# Mutating a minibinder against a Clostridiaceae DUF6273 protein

The target is a DUF6273 domain-containing protein from a Clostridiaceae bacterium, possibly a single domain of it.

Target sequence: MIKKVGHYVSFGKYEQDNNTSNGKEKIEWLVLEVKDGKALVISKYALDCKPYNTSSTNVTWETCSLRNWLNNDFINSAFSATEKTMIPSVKVSADKNPDYSTSSGKATQDRLFLLSVKEMNKYLSSNSKRRCKSTDYAVANGAKGNYCSWWLRSPGAYQSYATEVFSTGEIYTKGGGVGAIGAVRPAMWISLA

Starting binder sequence: MGYLSEDASDEEVLEGYEAYLAAEAFLEKNPPNSPLAQRADRIAREFLDSGKRERAEALLRRR

Predicted complex (target, then binder):
């Protein structure tokens, strides 16, 4: 099956309308790139709201709690065993902040990740493309209603900060303190074979 | 003042901008490693996230 850049695909299910009586809803994903029999995707909506790290301390993407949650609790909640076979573990680069010299840490192997500032500039190059609406479930967990600010994996101006995209779509490279809550917009590669 | 709405008045926008400027001035001297500096950082971040900076600056140029 061939996925096309700029199109949406359904894959996995997650609570989105915050209606516990109707269960999880299909997740919609924007296709960012198709390469080597895989598609890079990012969720259409911010799916949840969480701190980048459970405590306000120095972290990188490698060491933060949000990475751990994505690759454990989220992946197991959102995808069936069969669907998880279609989500390869890939090398995720430790892309630098373009404006600050904070450490990005080491590259990781992840099935689920956040985009970096570099990848945002590559794939979603305008504010209008970067603006992201929250699900009702994300709002229930603390995201702003309608459009939200959401985390990127690149470090912020301080080692206890992570970069984010504002509700306006602007990339904020100073970032926010890792212990604050922010909306979560997961990315992954999906195997097309 | 927290997050400014789409319907914020000119007065509210200018108040938010003044708080933003004060927070940024404080943070220039005080990196966010204390509760007070973290509060200032949140004020600045929330104002910028509201998208009101350009409107605030335009209002001040008209004075």
């Amino acid at each position: 099956m061939i996925k096309k850049v700029g199109h949406y695909v359904s894959f996995g299910k997650y609570e989105q309308d915050n209606n516990t009586s109707n269960g999880k809803e299909k997740i919609e994903w924007l296709v960012l790139e198709v390469k080597d029999g895989k598609a890079l995707v990012i969720s259409k909506y911010a799916l949840d709201c969480k701190p980048y790290n459970t405590s306000s301390t120095n972290v990188t993407w490698e060491t933060c709690s949000l990475r751990n949650w994505l690759n454990n609790d989220f992946i197991n909640s959102a995808f069936s065993a069969t669907e998880k076979t279609m989500i390869p573990s890939v090398k995720v680069s430790a892309d630098k902040n373009p404006d600050y010299s904070t450490s990005s840490g080491k590259a990781t192997q992840d099935r689920l990740f956040l985009l970096s500032v570099k990848e945002m500039n590559k794939y979603l190059s305008s504010n209008s493309k970067r603006r992201c609406k929250s699900t009702d479930y994300a709002v229930a967990n603390g995201a702003k209603g309608n459009y939200c600010s959401w985390w990127l994996r690149s470090p912020g101006a301080y080692q206890s900060y992570a970069t984010e995209v504002f509700s306006t779509g602007e990339i904020y490279t100073k970032g926010g303190g890792v212990g604050a809550i922010g909306a979560v917009r997961p990315a992954m590669w999906i195997s097309l074979a | 003042m927290g997050y400014l709405s789409e319907d914020a008045s000119d007065e509210e926008v200018l108040e938010g901008y003044e708080a933003y400027l004060a927070a940024e001035a404080f943070l220039e001297k005080n990196p966010p490693n204390s509760p007070l500096a973290q509060r200032a950082d949140r004020i600045a971040r929330e104002f910028l996230d509201s998208g009101k900076r350009e409107r605030a600056e335009a209002l001040l140029r008209r004075r």

All structures and binding outcomes here are computational estimates, and none has been measured.

## Trial 1: D49G

Binder D49, in helix 2, rests against target F166 and hydrogen bonds with the side chain and backbone of target S167. Glycine is strongly disfavored by the calculation, so the starting design remains the reference. The variant has no reliable bound pose. Glycine probably costs both the side-chain contacts and some helix stability.

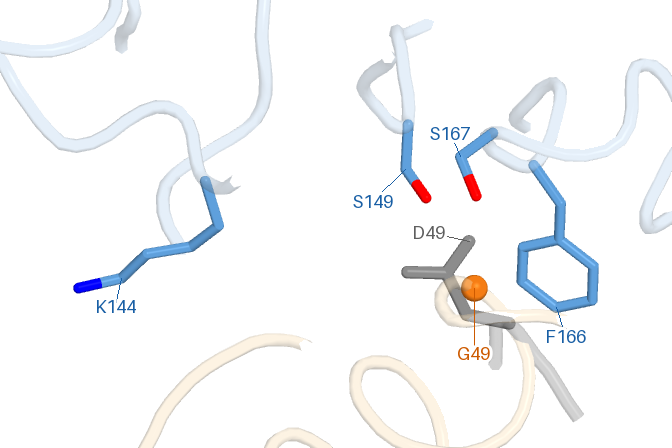
D49G, with the old side chain in gray, the new residue in orange, and target K144, S149, F166 and S167 in blue. Each close-up shows one of several predicted models, with close polar atoms joined by dashes; a bond that most other predictions lack is treated as absent in the text.

## Trial 2: L48I

Binder L48, also in helix 2, lies against the rings of target F166 and Y172. Predicted affinity decreases sharply with isoleucine, and the binder cannot be placed with confidence. Both residues are hydrophobic and equal in size, which suggests that shape matters: isoleucine branches closer to the backbone and may fit the rings poorly.

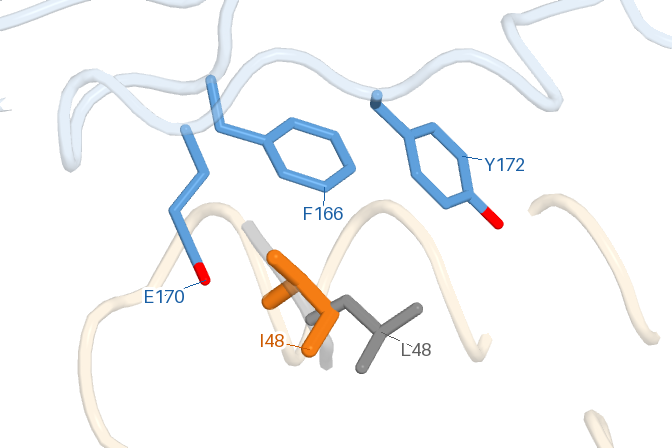
L48I beside target F166, E170 and Y172.

## Trial 3: Y3F

Y3, in the binder's N-terminal loop, touches target K144 and hydrogen bonds to target S167. Removing its hydroxyl leaves predicted affinity about the same, and the reference stands. F3 makes no lasting contact, so the tyrosine's interactions appear to contribute little.

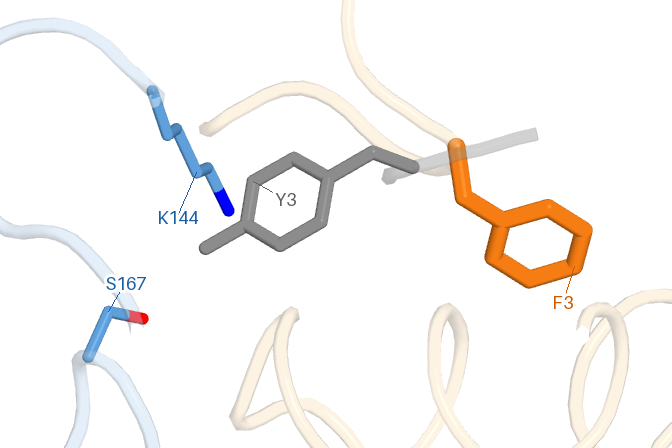
Y3F with target K144 and S167.

## Trial 4: G51H

Binder loop residue G51 only grazes target T168. The predicted effect of histidine is negative, and no dependable pose emerges. So faint a contact does not explain the loss, though the loop may need glycine's flexibility or small size.

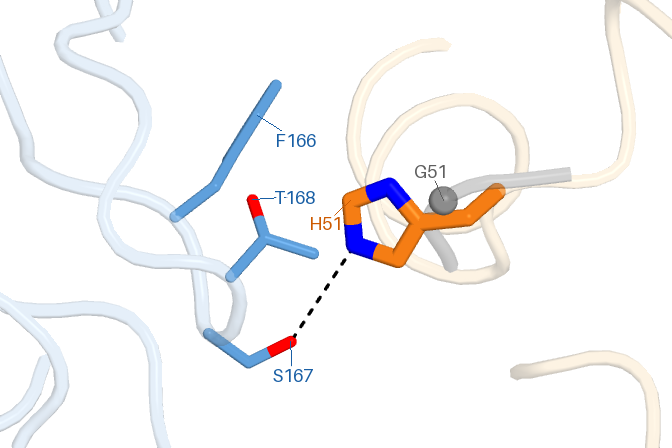
G51H near target F166, S167 and T168.

## Trial 5: R45F

In helix 2, binder R45 forms a salt bridge with target E164 and leans on target F166 and G176. Phenylalanine brings a predicted gain, and this variant becomes the reference. F45 sits against target S149, E164, F166 and Y172. Fitting a ring beside the target's aromatic residues seems to be worth more than the salt bridge it replaces.

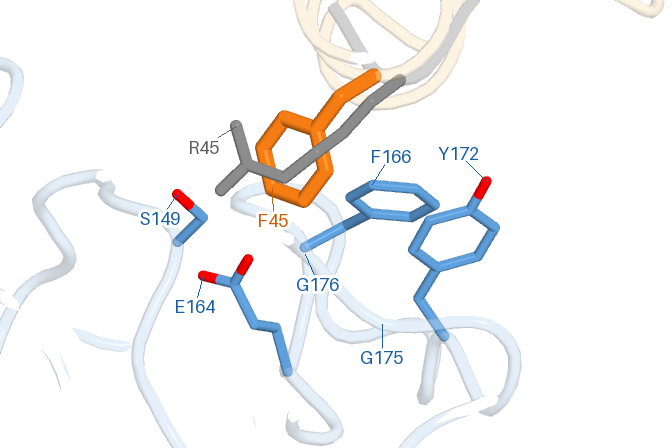
R45F among target S149, E164, F166, Y172 and G176.

## Trial 6: E24R, L48I and D49N

Binder E24, in helix 1, brushes target K174, while binder L48 meets target F166 and Y172. Binder D49 engages target F166 and S167 and now also pairs with target K144. Together the mutations give a large predicted loss, with no trustworthy pose. L48I was damaging alone and could account for this, leaving the effects of the charge changes unresolved.

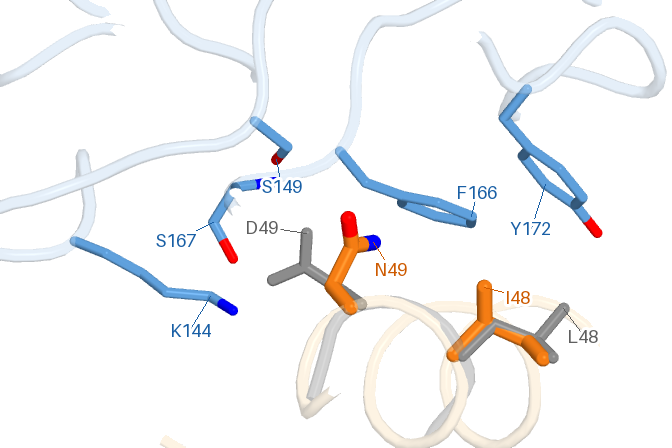
D49N and L48I overlaid on the earlier design's pose, with target K144, F166, S167 and Y172.

## Trial 7: L48E

Binder L48 offers a nonpolar surface to target F166 and Y172. With glutamate, predicted affinity decreases steeply. E48 hardly reaches either ring, and the backbone of binder D49 loses its hydrogen bond to target S167. Binder Q38 gains a hydrogen bond to target S56 and binder R42 a salt bridge to target E164, but these apparently cannot replace the hydrophobic packing.

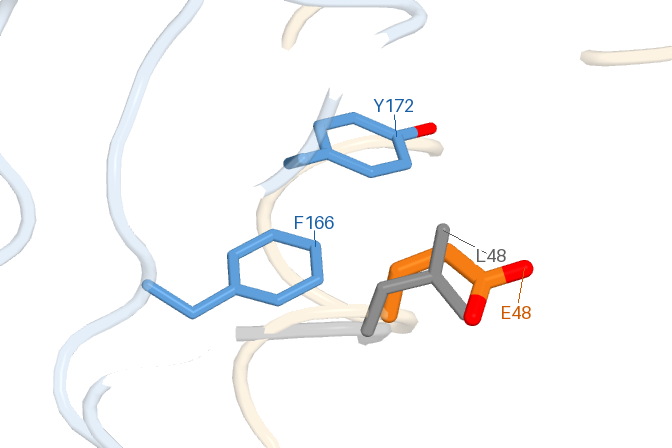
L48E next to target F166 and Y172.

## Trial 8: F45Q

Binder F45 nestles among target S149, E164, F166 and Y172. The calculation strongly disfavors glutamine. Q45 still touches target F166 and Y172 and hydrogen bonds to target E164, but a flexible amide probably covers this patch less well than a ring and is costlier to remove from water.

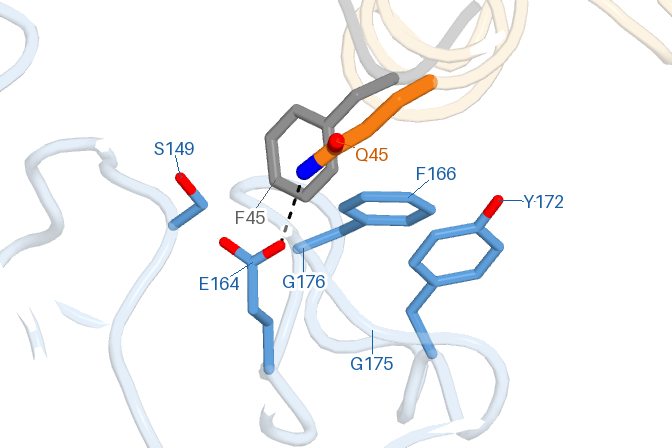
F45Q with target S149, E164, F166 and Y172.

## Trial 9: Y3F

In the reference carrying F45, binder Y3 simply rests on target K144. The predicted effect of phenylalanine is roughly neutral, and the mutation is not kept. F3 again finds no stable partner, which supports a minor role for this position.

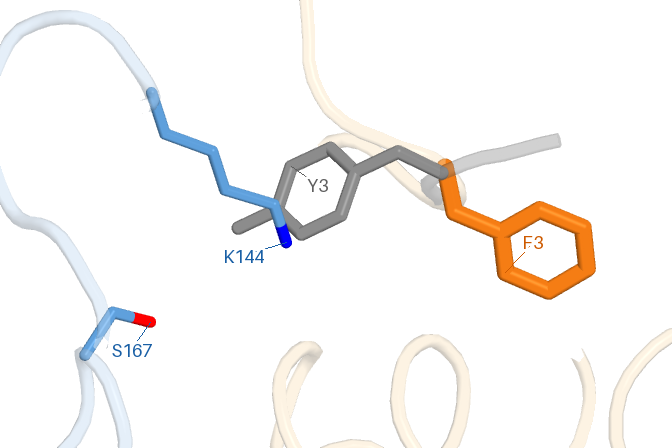
Y3F shown alongside target K144 and S167.

## Trial 10: L4Y

L4, in the binder's N-terminal loop, has no consistent contact with the target. Predicted affinity increases with tyrosine, and L4Y joins R45F in the reference. Y4 lies along target K144 and hydrogen bonds to target S167. Meanwhile, binder Y3 and D49 lose their contacts with K144, and the D49 backbone loses its bond to S167. The trade likely pays because tyrosine offers both a ring for the lysine's aliphatic stem and a hydroxyl for the serine.

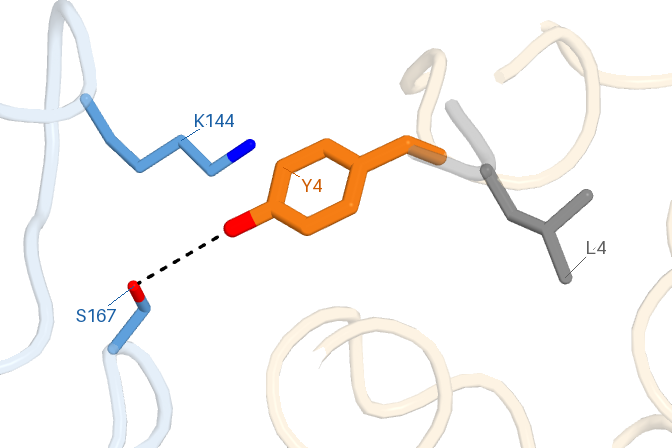
L4Y beside target K144 and S167.

## Trial 11: P32K

Binder loop residue P32 sits against target Y158 and Y161. Lysine makes essentially no difference to predicted affinity, so the reference keeps proline. K32 holds no steady contact, but the backbone of binder P31 hydrogen bonds to target Y158, and binder N33 touches Y158 and bonds to target S160. These neighbors may compensate for the lost packing.

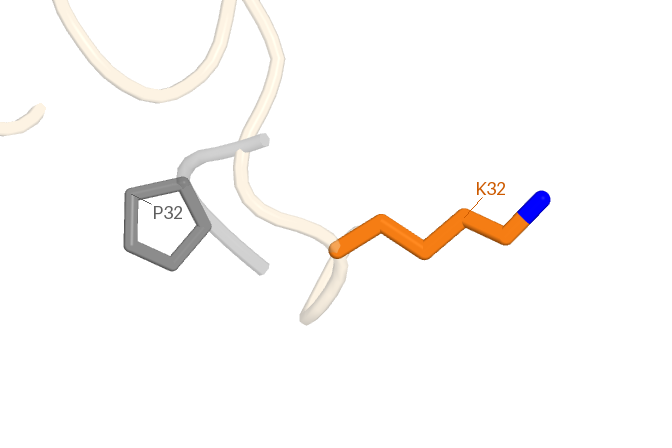
P32K, with the old binder overlaid on the new pose and no target residue near enough to draw.

## Trial 12: Y4Q, D49F and G51Y

Binder Y4 contacts target K144 and S167, binder D49 contacts target F166 and S167, and binder G51 skims target T168. The predicted effect is strongly negative, and the binding mode is uncertain. Lost hydrogen bonds to S167 and crowding by the new rings are both plausible causes, but no single mutation can be blamed.

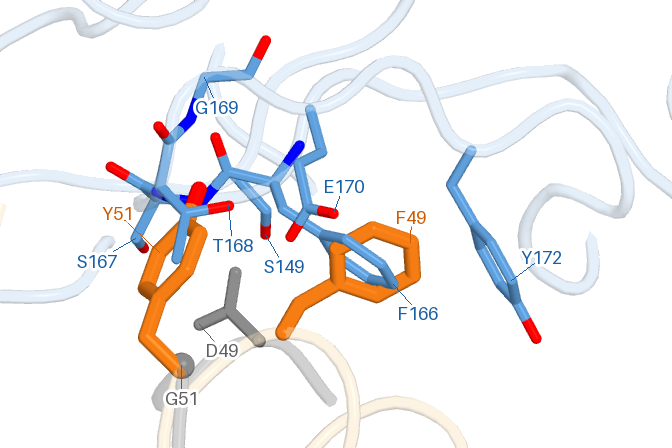
D49F and G51Y superposed on the earlier design's pose, near target F166, S167, T168 and Y172.

## Trial 13: F45Y, L48M and G51P

Binder F45 and L48 share target F166 and Y172, with F45 also reaching target S149 and E164. Binder G51 lightly touches target T168. This combination is heavily disfavored by the calculation and yields no convincing pose. The added hydroxyl, the more flexible methionine or the rigid proline could each disturb the fit.

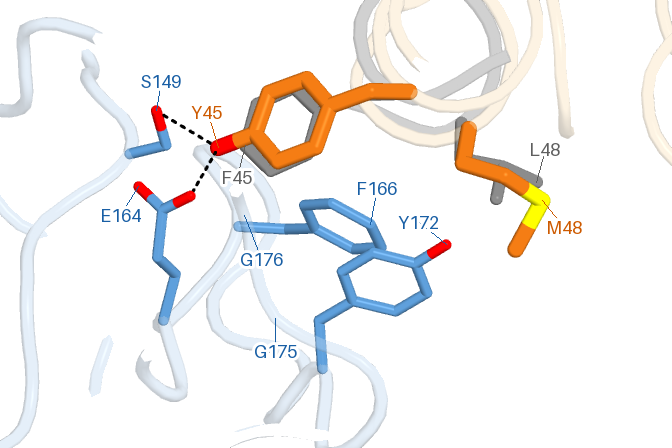
F45Y and L48M with target S149, E164, F166 and Y172.

## Trial 14: Y4F, P31S and D49T

Binder Y4 and D49 both hydrogen bond to target S167 and touch target K144 and F166, respectively. Binder loop residue P31 just reaches target Y158. A large predicted loss follows, without a reliable pose. Phenylalanine lacks the bonding hydroxyl and branched threonine tends to suit helices poorly, though neither possibility is separated from the effect of P31S.

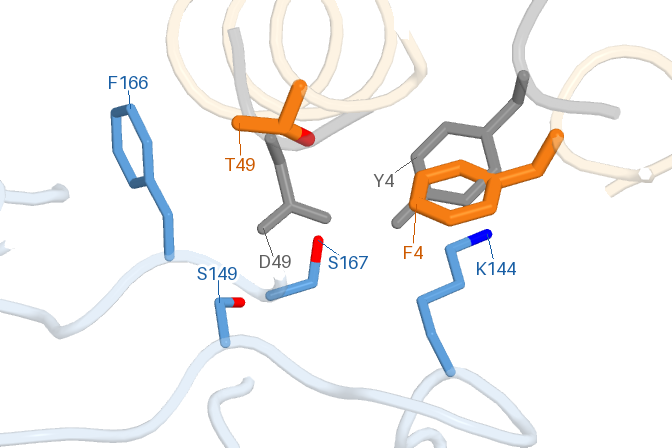
D49T and Y4F near target K144, S149, F166 and S167.

## Trial 15: Y4I, E24W and L48F

Binder Y4 engages target K144 and S167, binder E24 grazes target K174, and binder L48 covers target F166 and Y172. Predicted affinity decreases greatly, and the binder's placement is unresolved. A poor fit of F48 would agree with the earlier results at that position, but the other mutations may also contribute.

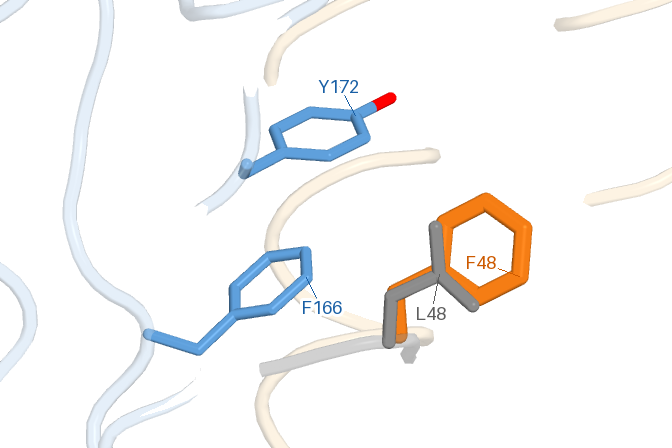
L48F beside target F166 and Y172.

## Trial 16: F45Q

In the reference carrying Y4, binder F45 still contacts target S149, E164, F166 and Y172. Glutamine gives a predicted loss. Q45 retains packing only with Y172 and hydrogen bonds to the backbone of target G175. As in trial 8, a polar contact seems a poor substitute for the ring.

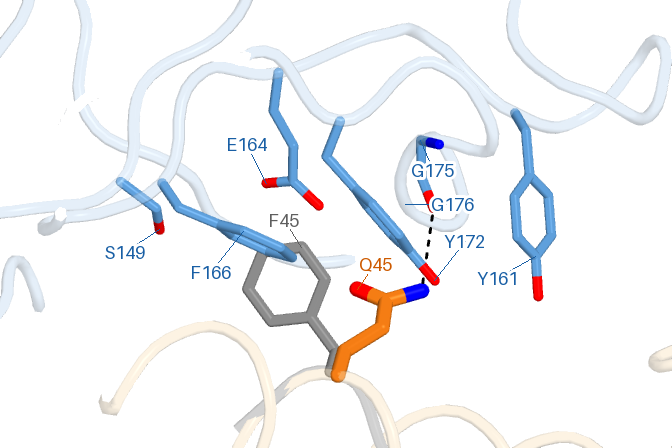
F45Q among target S149, E164, F166, Y172 and G175.

## Trial 17: Y3F, N33L and D49S

Binder loop residues Y3 and N33 have no persistent target contacts, while binder D49 lies against target F166 and S167 and hydrogen bonds to the latter. The set is favored by the calculation, and all three mutations enter the reference.

F3 remains unengaged, and L33 settles against target Y158. S49 touches target F166, bonds to the backbone of target S167 and restores the bond from the binder's backbone to that residue. Elsewhere, binder Y4 gains packing with target S167, binder E6 a salt bridge with target R131, and binder R42 contact with target A180. Leucine may add useful hydrophobic surface and compact serine may let the helix seat better, but neither is tested alone.

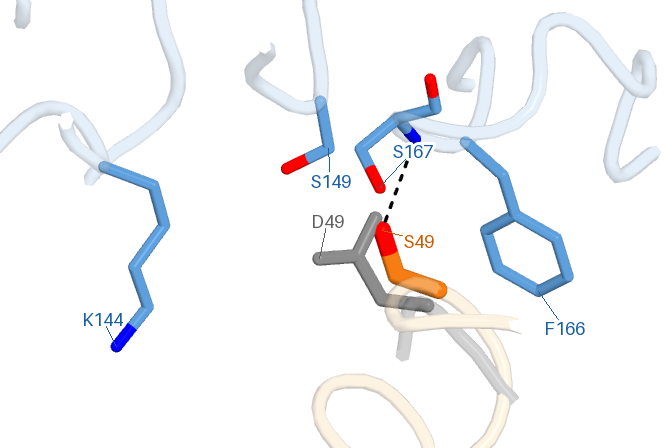
D49S with target K144, S149, F166 and S167.

## Trial 18: F45W

Binder F45 occupies the patch formed by target S149, E164, F166 and Y172. Tryptophan causes a large predicted loss, and the reference is unchanged. W45 keeps these partners and adds a hydrogen bond to E164. However, binder Y4 loses its packing with target S167, and binder E6 and R42 lose their salt bridges to target R131 and E164. The larger ring may shift the binder enough to weaken contacts elsewhere.

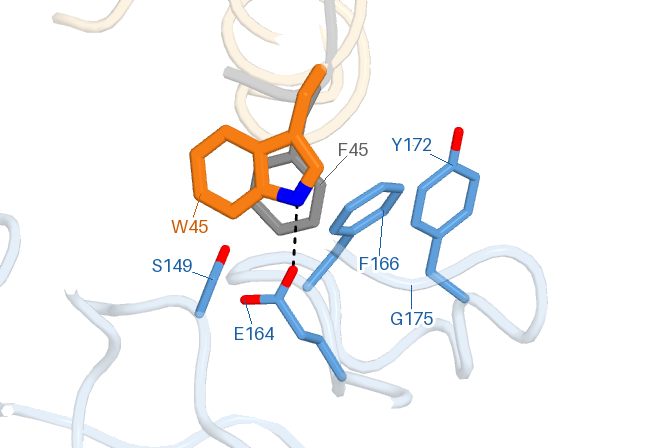
F45W among target S149, E164, F166, Y172 and G175.

## Final design: Y3F, L4Y, N33L, R45F and D49S

The best design comes from trial 17. It shows a large predicted gain over the start, and its interface is modelled with confidence.

Final binder sequence: MGFYSEDASDEEVLEGYEAYLAAEAFLEKNPPLSPLAQRADRIAFEFLSSGKRERAEALLRRR

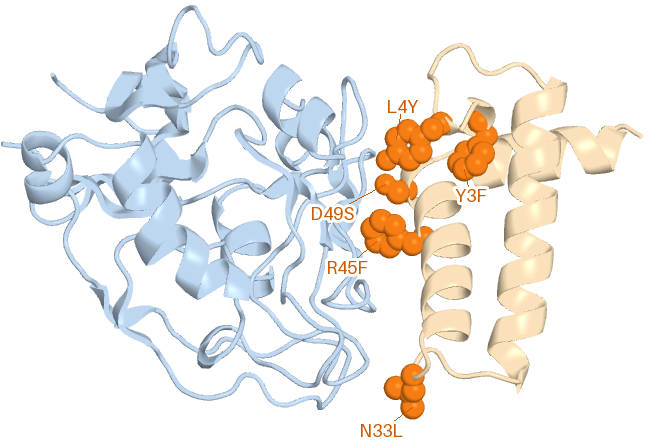
The whole final complex, with the target in pale blue, the binder in pale orange and side chains that differ from the start as orange spheres.

## What the target wants from a binder

The predictions favor closely fitted hydrophobic side chains on helix 2, facing target F166 and Y172: phenylalanine at binder position 45 and leucine at 48. Around target S167, they favor tyrosine at binder position 4, which also reaches target K144, and a small hydrogen-bonding residue at 49, aspartate or, in the combination tested, serine.

Binder P32 and L33 cover target Y158, with P32 also meeting target Y161, although the proline appears replaceable. Binder E6, D41, R42 and E46 form salt bridges with target R131, K174, E164 and K144, respectively, but their importance is untested. Binder position 3 accepts tyrosine or phenylalanine.

The calculations argue against glutamine or tryptophan at binder position 45, isoleucine or glutamate at 48, glycine at 49 and histidine at 51. At the target's aromatic patch, they favor a side chain of suitable size and shape over one that adds a polar bond.